Target: HD domain-containing protein from Nannocystis: MAADRPLLARALEFAAVAHGDQTRKGTTIPYVSHLLQVSGLVLEWGGDLEQAAAALLHDVVEDTPVSLDEVTAAFGPGVGGIVADCTDTYADDTPGNKRPWLVRKRAYLERLRIIQPRSALVIACDKLHNTSTLLVDLELHGVATLARFNAPAPKQLWYFRAVAAALEGRVPEGLQARLSEHAERFAALTGAVEWREDEGERREA

Starting nanobody, numbered sequentially along the chain: QLQLVESGGGLVQAGGSMRLSCAASRNIDNYGMGWHRQAPGKQRELVAKIGRTGSKYADSVKGRFTISRDNTKNTVYLQMNSLKVEDTAVYYCAAFDLIYYGLYWGQGTQVTVSS

All structures and binding outcomes here are computed predictions, with no measurements behind them.

## Mutant 1: G34D

Binder G34, in CDR1, grazes target P65. How would affinity compare if G34D were the only change?

Prediction: Much lower than for the start, which remains the working design. No reliable binding pose emerges, probably because a charged aspartate crowds the nonpolar proline ring.

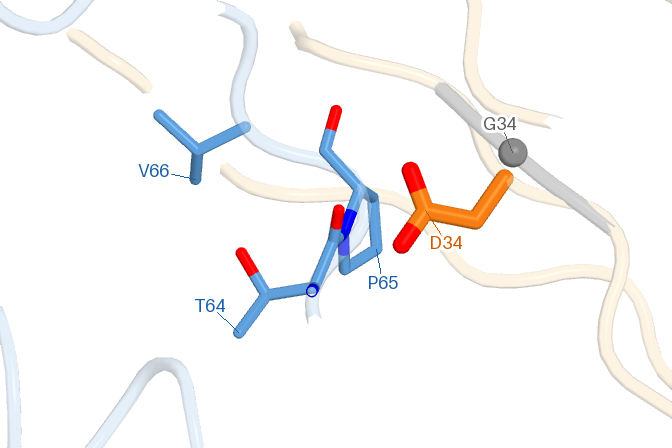
G34D overlaid on the earlier pose, with the old residue gray, the new one orange and target T64, P65 and V66 blue. Dashes in these pictures mark polar contacts in a single prediction; the text counts only contacts that most of the models share.

## Mutant 2: G32S

Binder G32, also in CDR1, lightly touches target P65 and E70. What word describes the effect of G32S on binding?

Prediction: Decline, and a steep one. The complex cannot be modelled with confidence. Serine's hydroxyl may lack room or a hydrogen-bond partner.

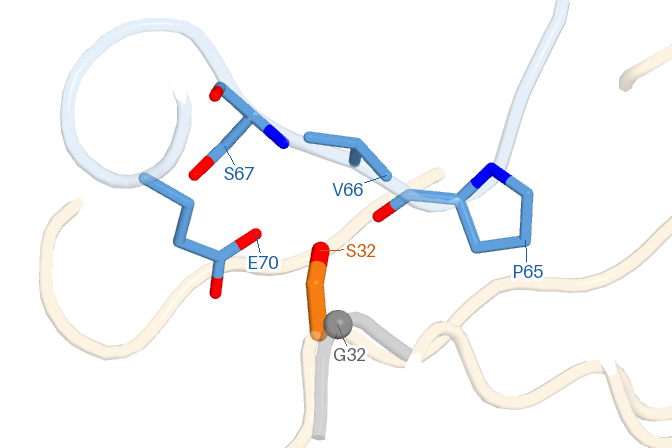
G32S overlaid on the earlier pose, near target P65, V66, S67 and E70.

## Mutant 3: L98E

In CDR3, binder L98 rests against target F14 and E70. What happens to binding with L98E?

Prediction: It likely drops sharply. No convincing pose is found. Glutamate presumably gives up hydrophobic contact while placing a negative charge beside the target's acidic E70.

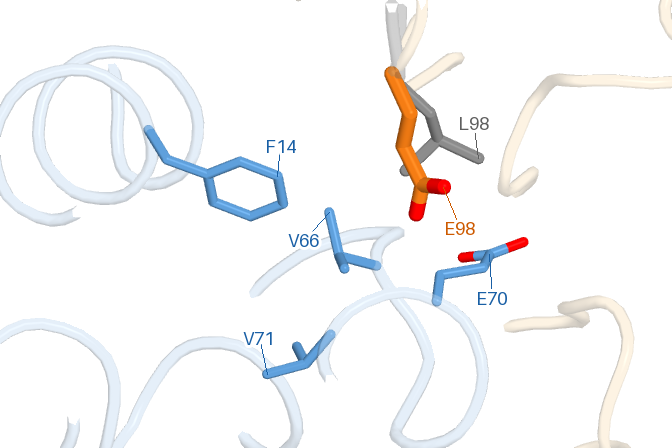
L98E overlaid on the earlier pose, near target F14, V66, E70 and V71.

## Mutant 4: G32N

Does G32N, replacing the binder glycine that skims target P65 and E70, improve binding, or is it a liability?

Prediction: It is a serious liability. The binder's placement becomes uncertain, suggesting that asparagine's polar amide is too much for this narrow space.

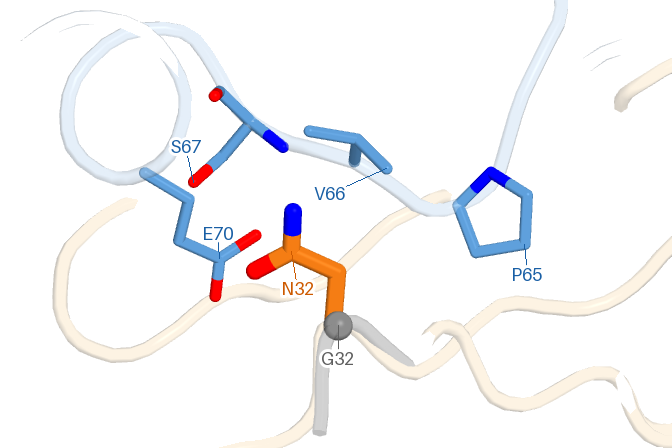
G32N overlaid on the earlier pose, near target P65, V66, S67 and E70.

## Mutant 5: G32V

Valine puts a nonpolar side chain at the same binder position, next to target P65 and E70. What is the verdict on G32V?

Prediction: Strongly detrimental, again without a dependable pose. Since polar and nonpolar replacements both suffer, size is a likelier cause than polarity alone.

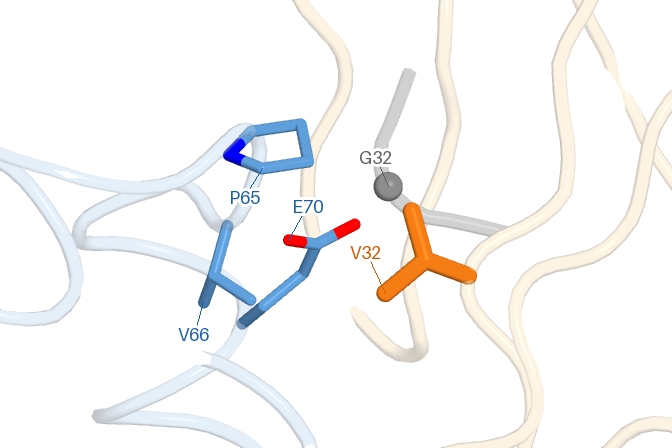
G32V beside target P65, V66 and E70.

## Mutant 6: F96W

Binder F96, in CDR3, nestles against target F14, V17, A18 and V66. How would affinity compare in a version carrying only F96W?

Prediction: Far lower than for the working design. No clear binding mode remains. Tryptophan is still aromatic, but its larger ring system may not fit this hydrophobic patch.

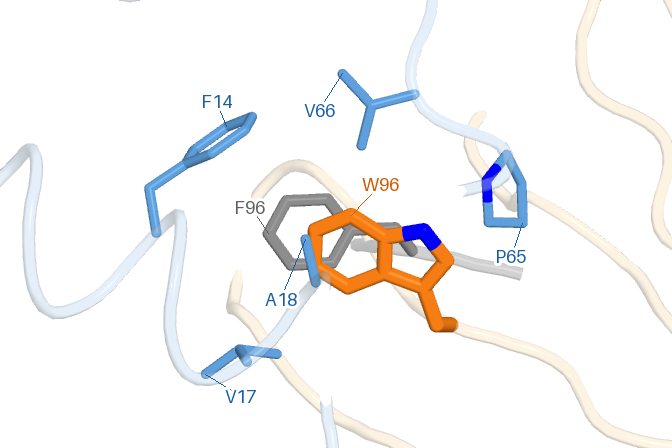
F96W among target F14, V17, A18, P65 and V66.

## Mutant 7: L98H

L98H replaces the binder leucine lying against target F14 and E70. What follows for binding?

Prediction: Decline, by a wide margin. The modelled pose is unreliable. Histidine's flat, polar ring probably cannot reproduce leucine's fit.

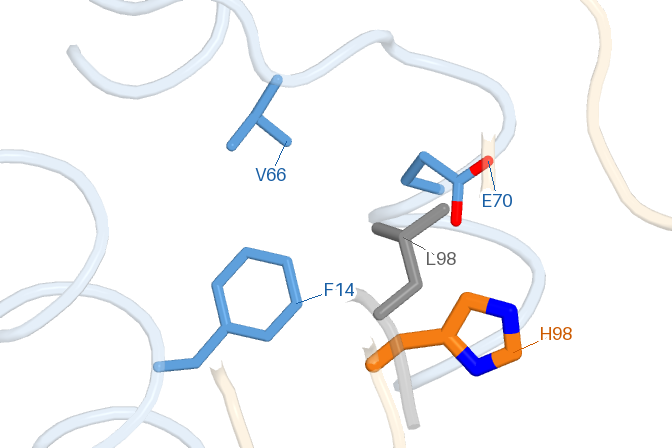
L98H beside target F14, V66 and E70.

## Mutant 8: L103Y

Binder L103, in CDR3, leans on target P65. What happens to binding with L103Y?

Prediction: It likely falls a long way, and no trustworthy pose appears. Aromatic rings often stack well on proline, but tyrosine may be too long for this spot.

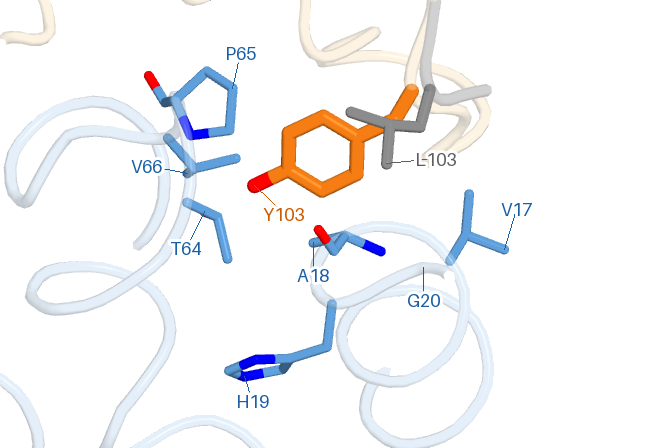
L103Y overlaid on the earlier pose, near target V17, A18, H19, T64 and P65.

## Mutant 9: K49I

Binder K49, in CDR2, hydrogen-bonds to the backbone of target V61, T64 and V66, and lies along V61, P65, V66 and S67. Does K49I help binding or hurt it?

Prediction: It hurts badly, leaving the pose unresolved. Isoleucine's side chain cannot donate hydrogen bonds, so the binder probably loses its hold on this stretch of backbone.

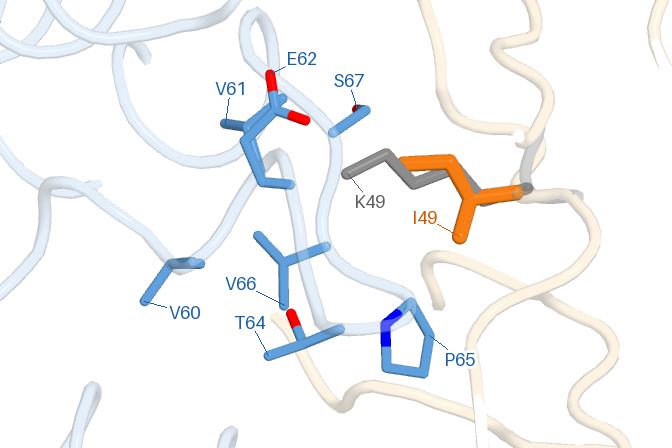
K49I overlaid on the earlier pose, near target V61, T64, P65, V66 and S67.

## Mutant 10: K56G

Binder K56, in CDR2, makes only glancing contact with target V61, E62 and T87. What is the verdict on K56G?

Prediction: Beneficial, and K56G joins the working design. G56 has no persistent target contact, and binder K49 loses its hydrogen bonds to the backbone of target T64 and V66. These contacts do not explain the gain; glycine may relieve crowding or backbone strain.

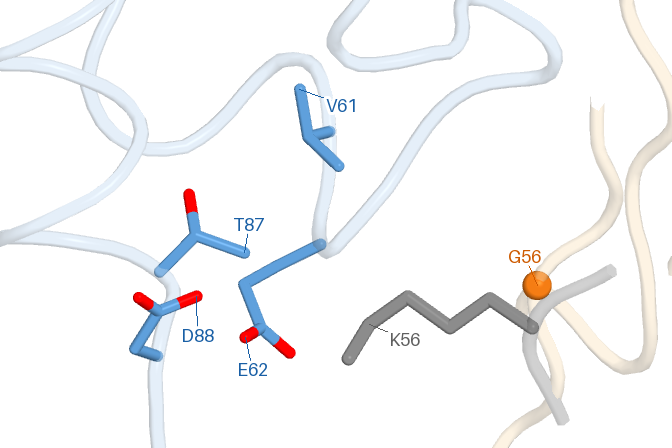
K56G beside target V61, E62, T87 and D88.

## Mutant 11: G51R

Binder G51, in CDR2, brushes target S67 and E70. If the working design gains only G51R, how does its affinity compare?

Prediction: Much lower, with no credible pose. Although the nearby target glutamate offers an opposite charge, arginine is probably too bulky to exploit it.

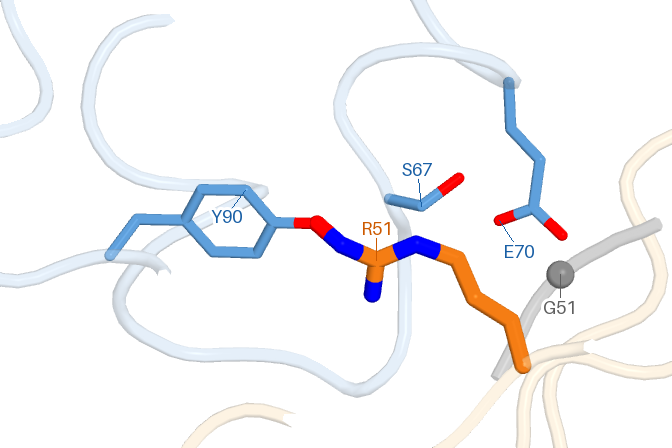
G51R beside target S67, E70 and Y90.

## Mutant 12: A94F

Binder A94, in CDR3, just reaches target P65. Which word sums up binding after A94F?

Prediction: Decline, a large one. The binder can no longer be placed reliably, perhaps because the phenyl ring takes up space that the target proline needs.

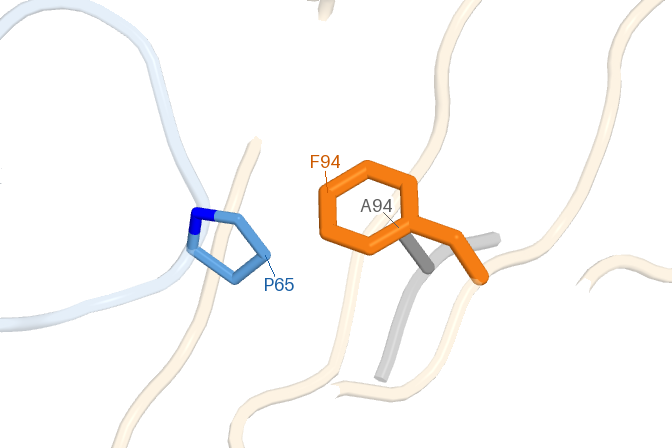
A94F beside target P65.

## Mutant 13: L98I

In the working design, binder L98 sits against target E70. What happens to binding with L98I?

Prediction: It likely goes down steeply. I98 still touches target E70, binder R44 gains a salt bridge to target D21, and binder K49 regains its bond to the target's V66 backbone. Binder D59 also escapes the like charge of target D93. However, K49 loses contact with target S67, and the backbone of binder T53 loses its hydrogen bond to target D69.

These mixed changes do not readily explain so large a drop. Isoleucine branches closer to the backbone than leucine and may shift CDR3.

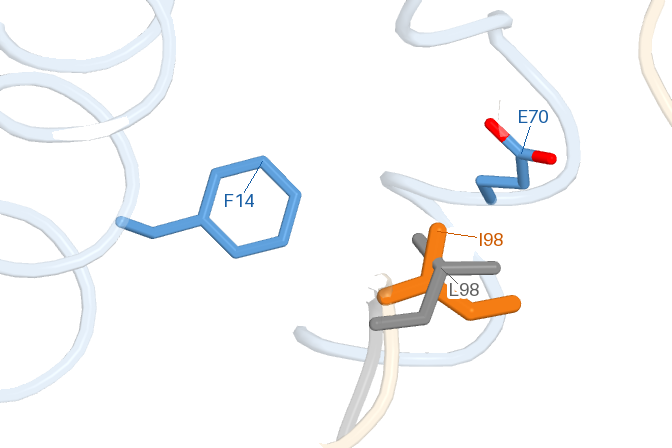
L98I beside target F14 and E70.

## Mutant 14: Y100F

Binder Y100, in CDR3, contacts target M1. Does Y100F improve binding, or is it a liability?

Prediction: Neither; it is about neutral, and the working design keeps Y100. F100 makes no lasting target contact, while binder K49 recovers its hydrogen bond to the backbone of target V66. The tyrosine hydroxyl and the contact with the target's terminus seem to matter little.

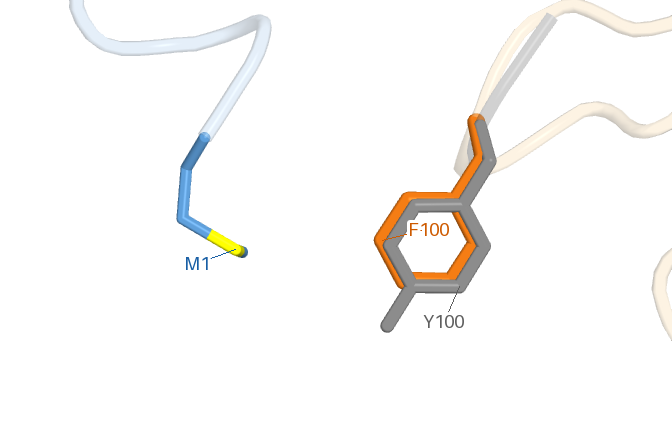
Y100F near target M1.

## Mutant 15: G32A

G32A adds a methyl group where the binder passes close to target P65 and E70. What is the verdict?

Prediction: Roughly neutral, so G32 stays. A32 fits against target P65 and V66, and binder R44 forms a salt bridge with target D21. Binder K49 regains hydrogen bonds to the backbone of target T64 and V66 but loses its packing against V61 and S67, as binder H36 does against target T64. A methyl apparently fits where serine, asparagine and valine do not, though those mutants lack K56G.

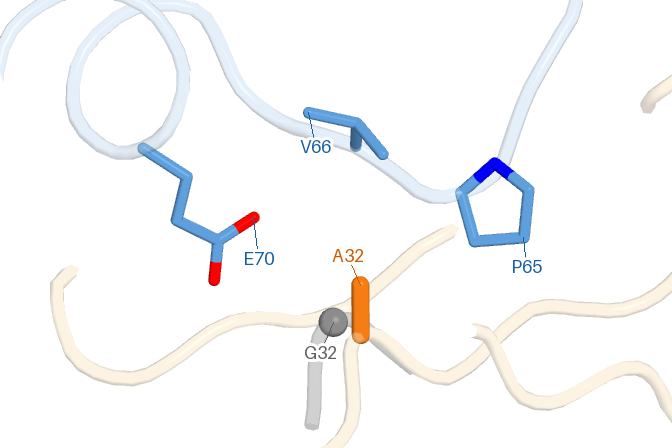
G32A beside target P65, V66 and E70.

## Mutant 16: F96K

Binder F96 covers target F14, V17, A18 and V66. How would a version differing only by F96K compare in affinity?

Prediction: Far lower than the working design, with no well-defined pose. Lysine presumably buries a charge in a hydrophobic patch. Together with F96W, this suggests that both shape and nonpolar character matter.

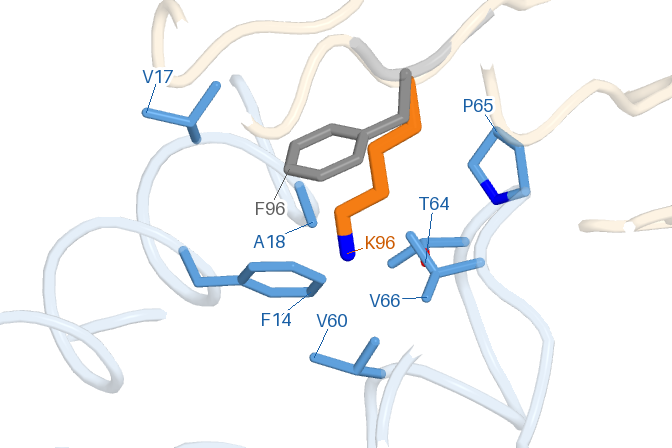
F96K overlaid on the earlier pose, near target F14, V17, A18 and V66.

## Mutant 17: G51S

G51S replaces the binder glycine that faintly contacts target S67 and E70. What is the consequence for binding?

Prediction: Improvement, and G51S enters the working design. S51 hydrogen-bonds to target D69 and rests against E70, while binder K49 regains its bond to the backbone of target V66. Binder T53 loses its backbone hydrogen bond to D69, and binder Y101 its contact with target A2. Unlike arginine, serine seems small enough to fit while offering a hydroxyl to the acidic surface.

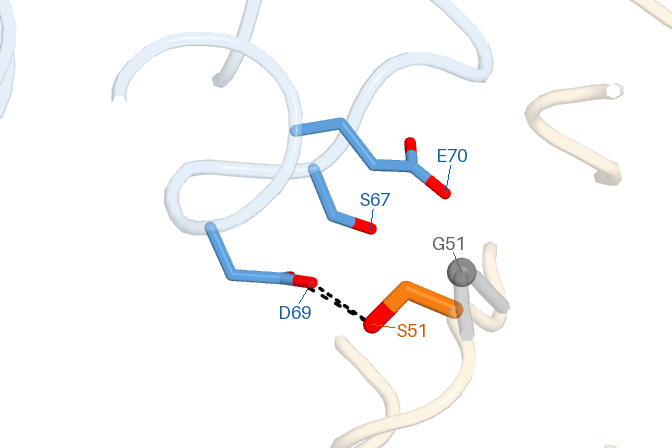
G51S beside target S67, D69 and E70.

## Mutant 18: Y101L

Binder Y101, in CDR3, lies along a target helix at R10, E13 and F14. What happens to binding with Y101L?

Prediction: It likely stays put, and Y101 is retained. L101 keeps the contacts with target E13 and F14 but not R10, and binder K49 adds a hydrogen bond to the backbone of target T64. A sizeable hydrophobic side chain appears sufficient here.

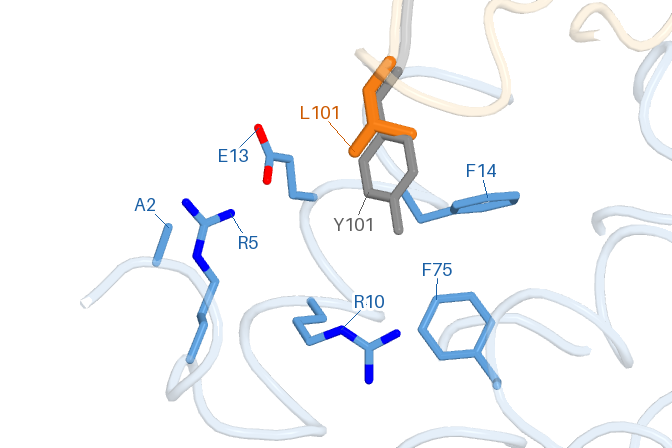
Y101L near target R10, E13 and F14.

## The resulting design

The best design is mutant 17, which carries K56G and G51S and is predicted to bind far better than the start: QLQLVESGGGLVQAGGSMRLSCAASRNIDNYGMGWHRQAPGKQRELVAKISRTGSGYADSVKGRFTISRDNTKNTVYLQMNSLKVEDTAVYYCAAFDLIYYGLYWGQGTQVTVSS

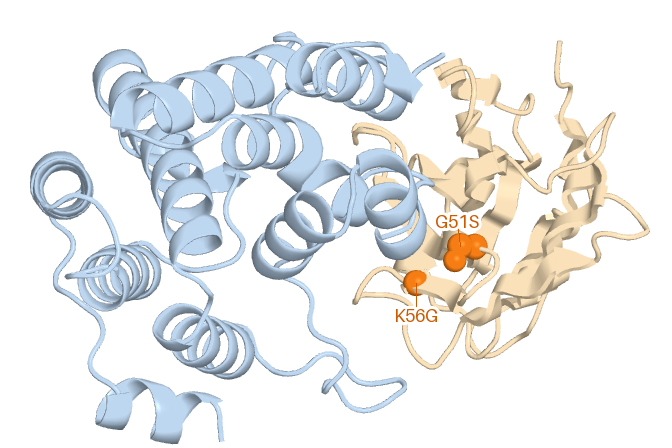
The final complex, with the target pale blue, the binder pale orange and the mutations G51S and K56G marked by orange spheres.

The predictions favor a binder that fits closely around the target's P65 loop and the neighboring hydrophobic patch of F14, V17, A18 and V66. On the binder, that means phenylalanine at 96, leucine at 98 and 103, and small residues facing the proline: glycine at 34, alanine at 94, and glycine or alanine at 32.

For polar contacts, they favor lysine at 49 to bond with the target backbone and serine at 51 to join binder T53 in engaging target D69. Framework H36 and Q43 also form hydrogen bonds to the target, though no mutant tests them. Glycine is preferred to lysine at 56, while 100 tolerates phenylalanine and 101 leucine.

They disfavor bulk near target P65, arginine at binder position 51, isoleucine at 49, and charge at 96 or 98, where even the conservative F96W and L98I are predicted to be very costly.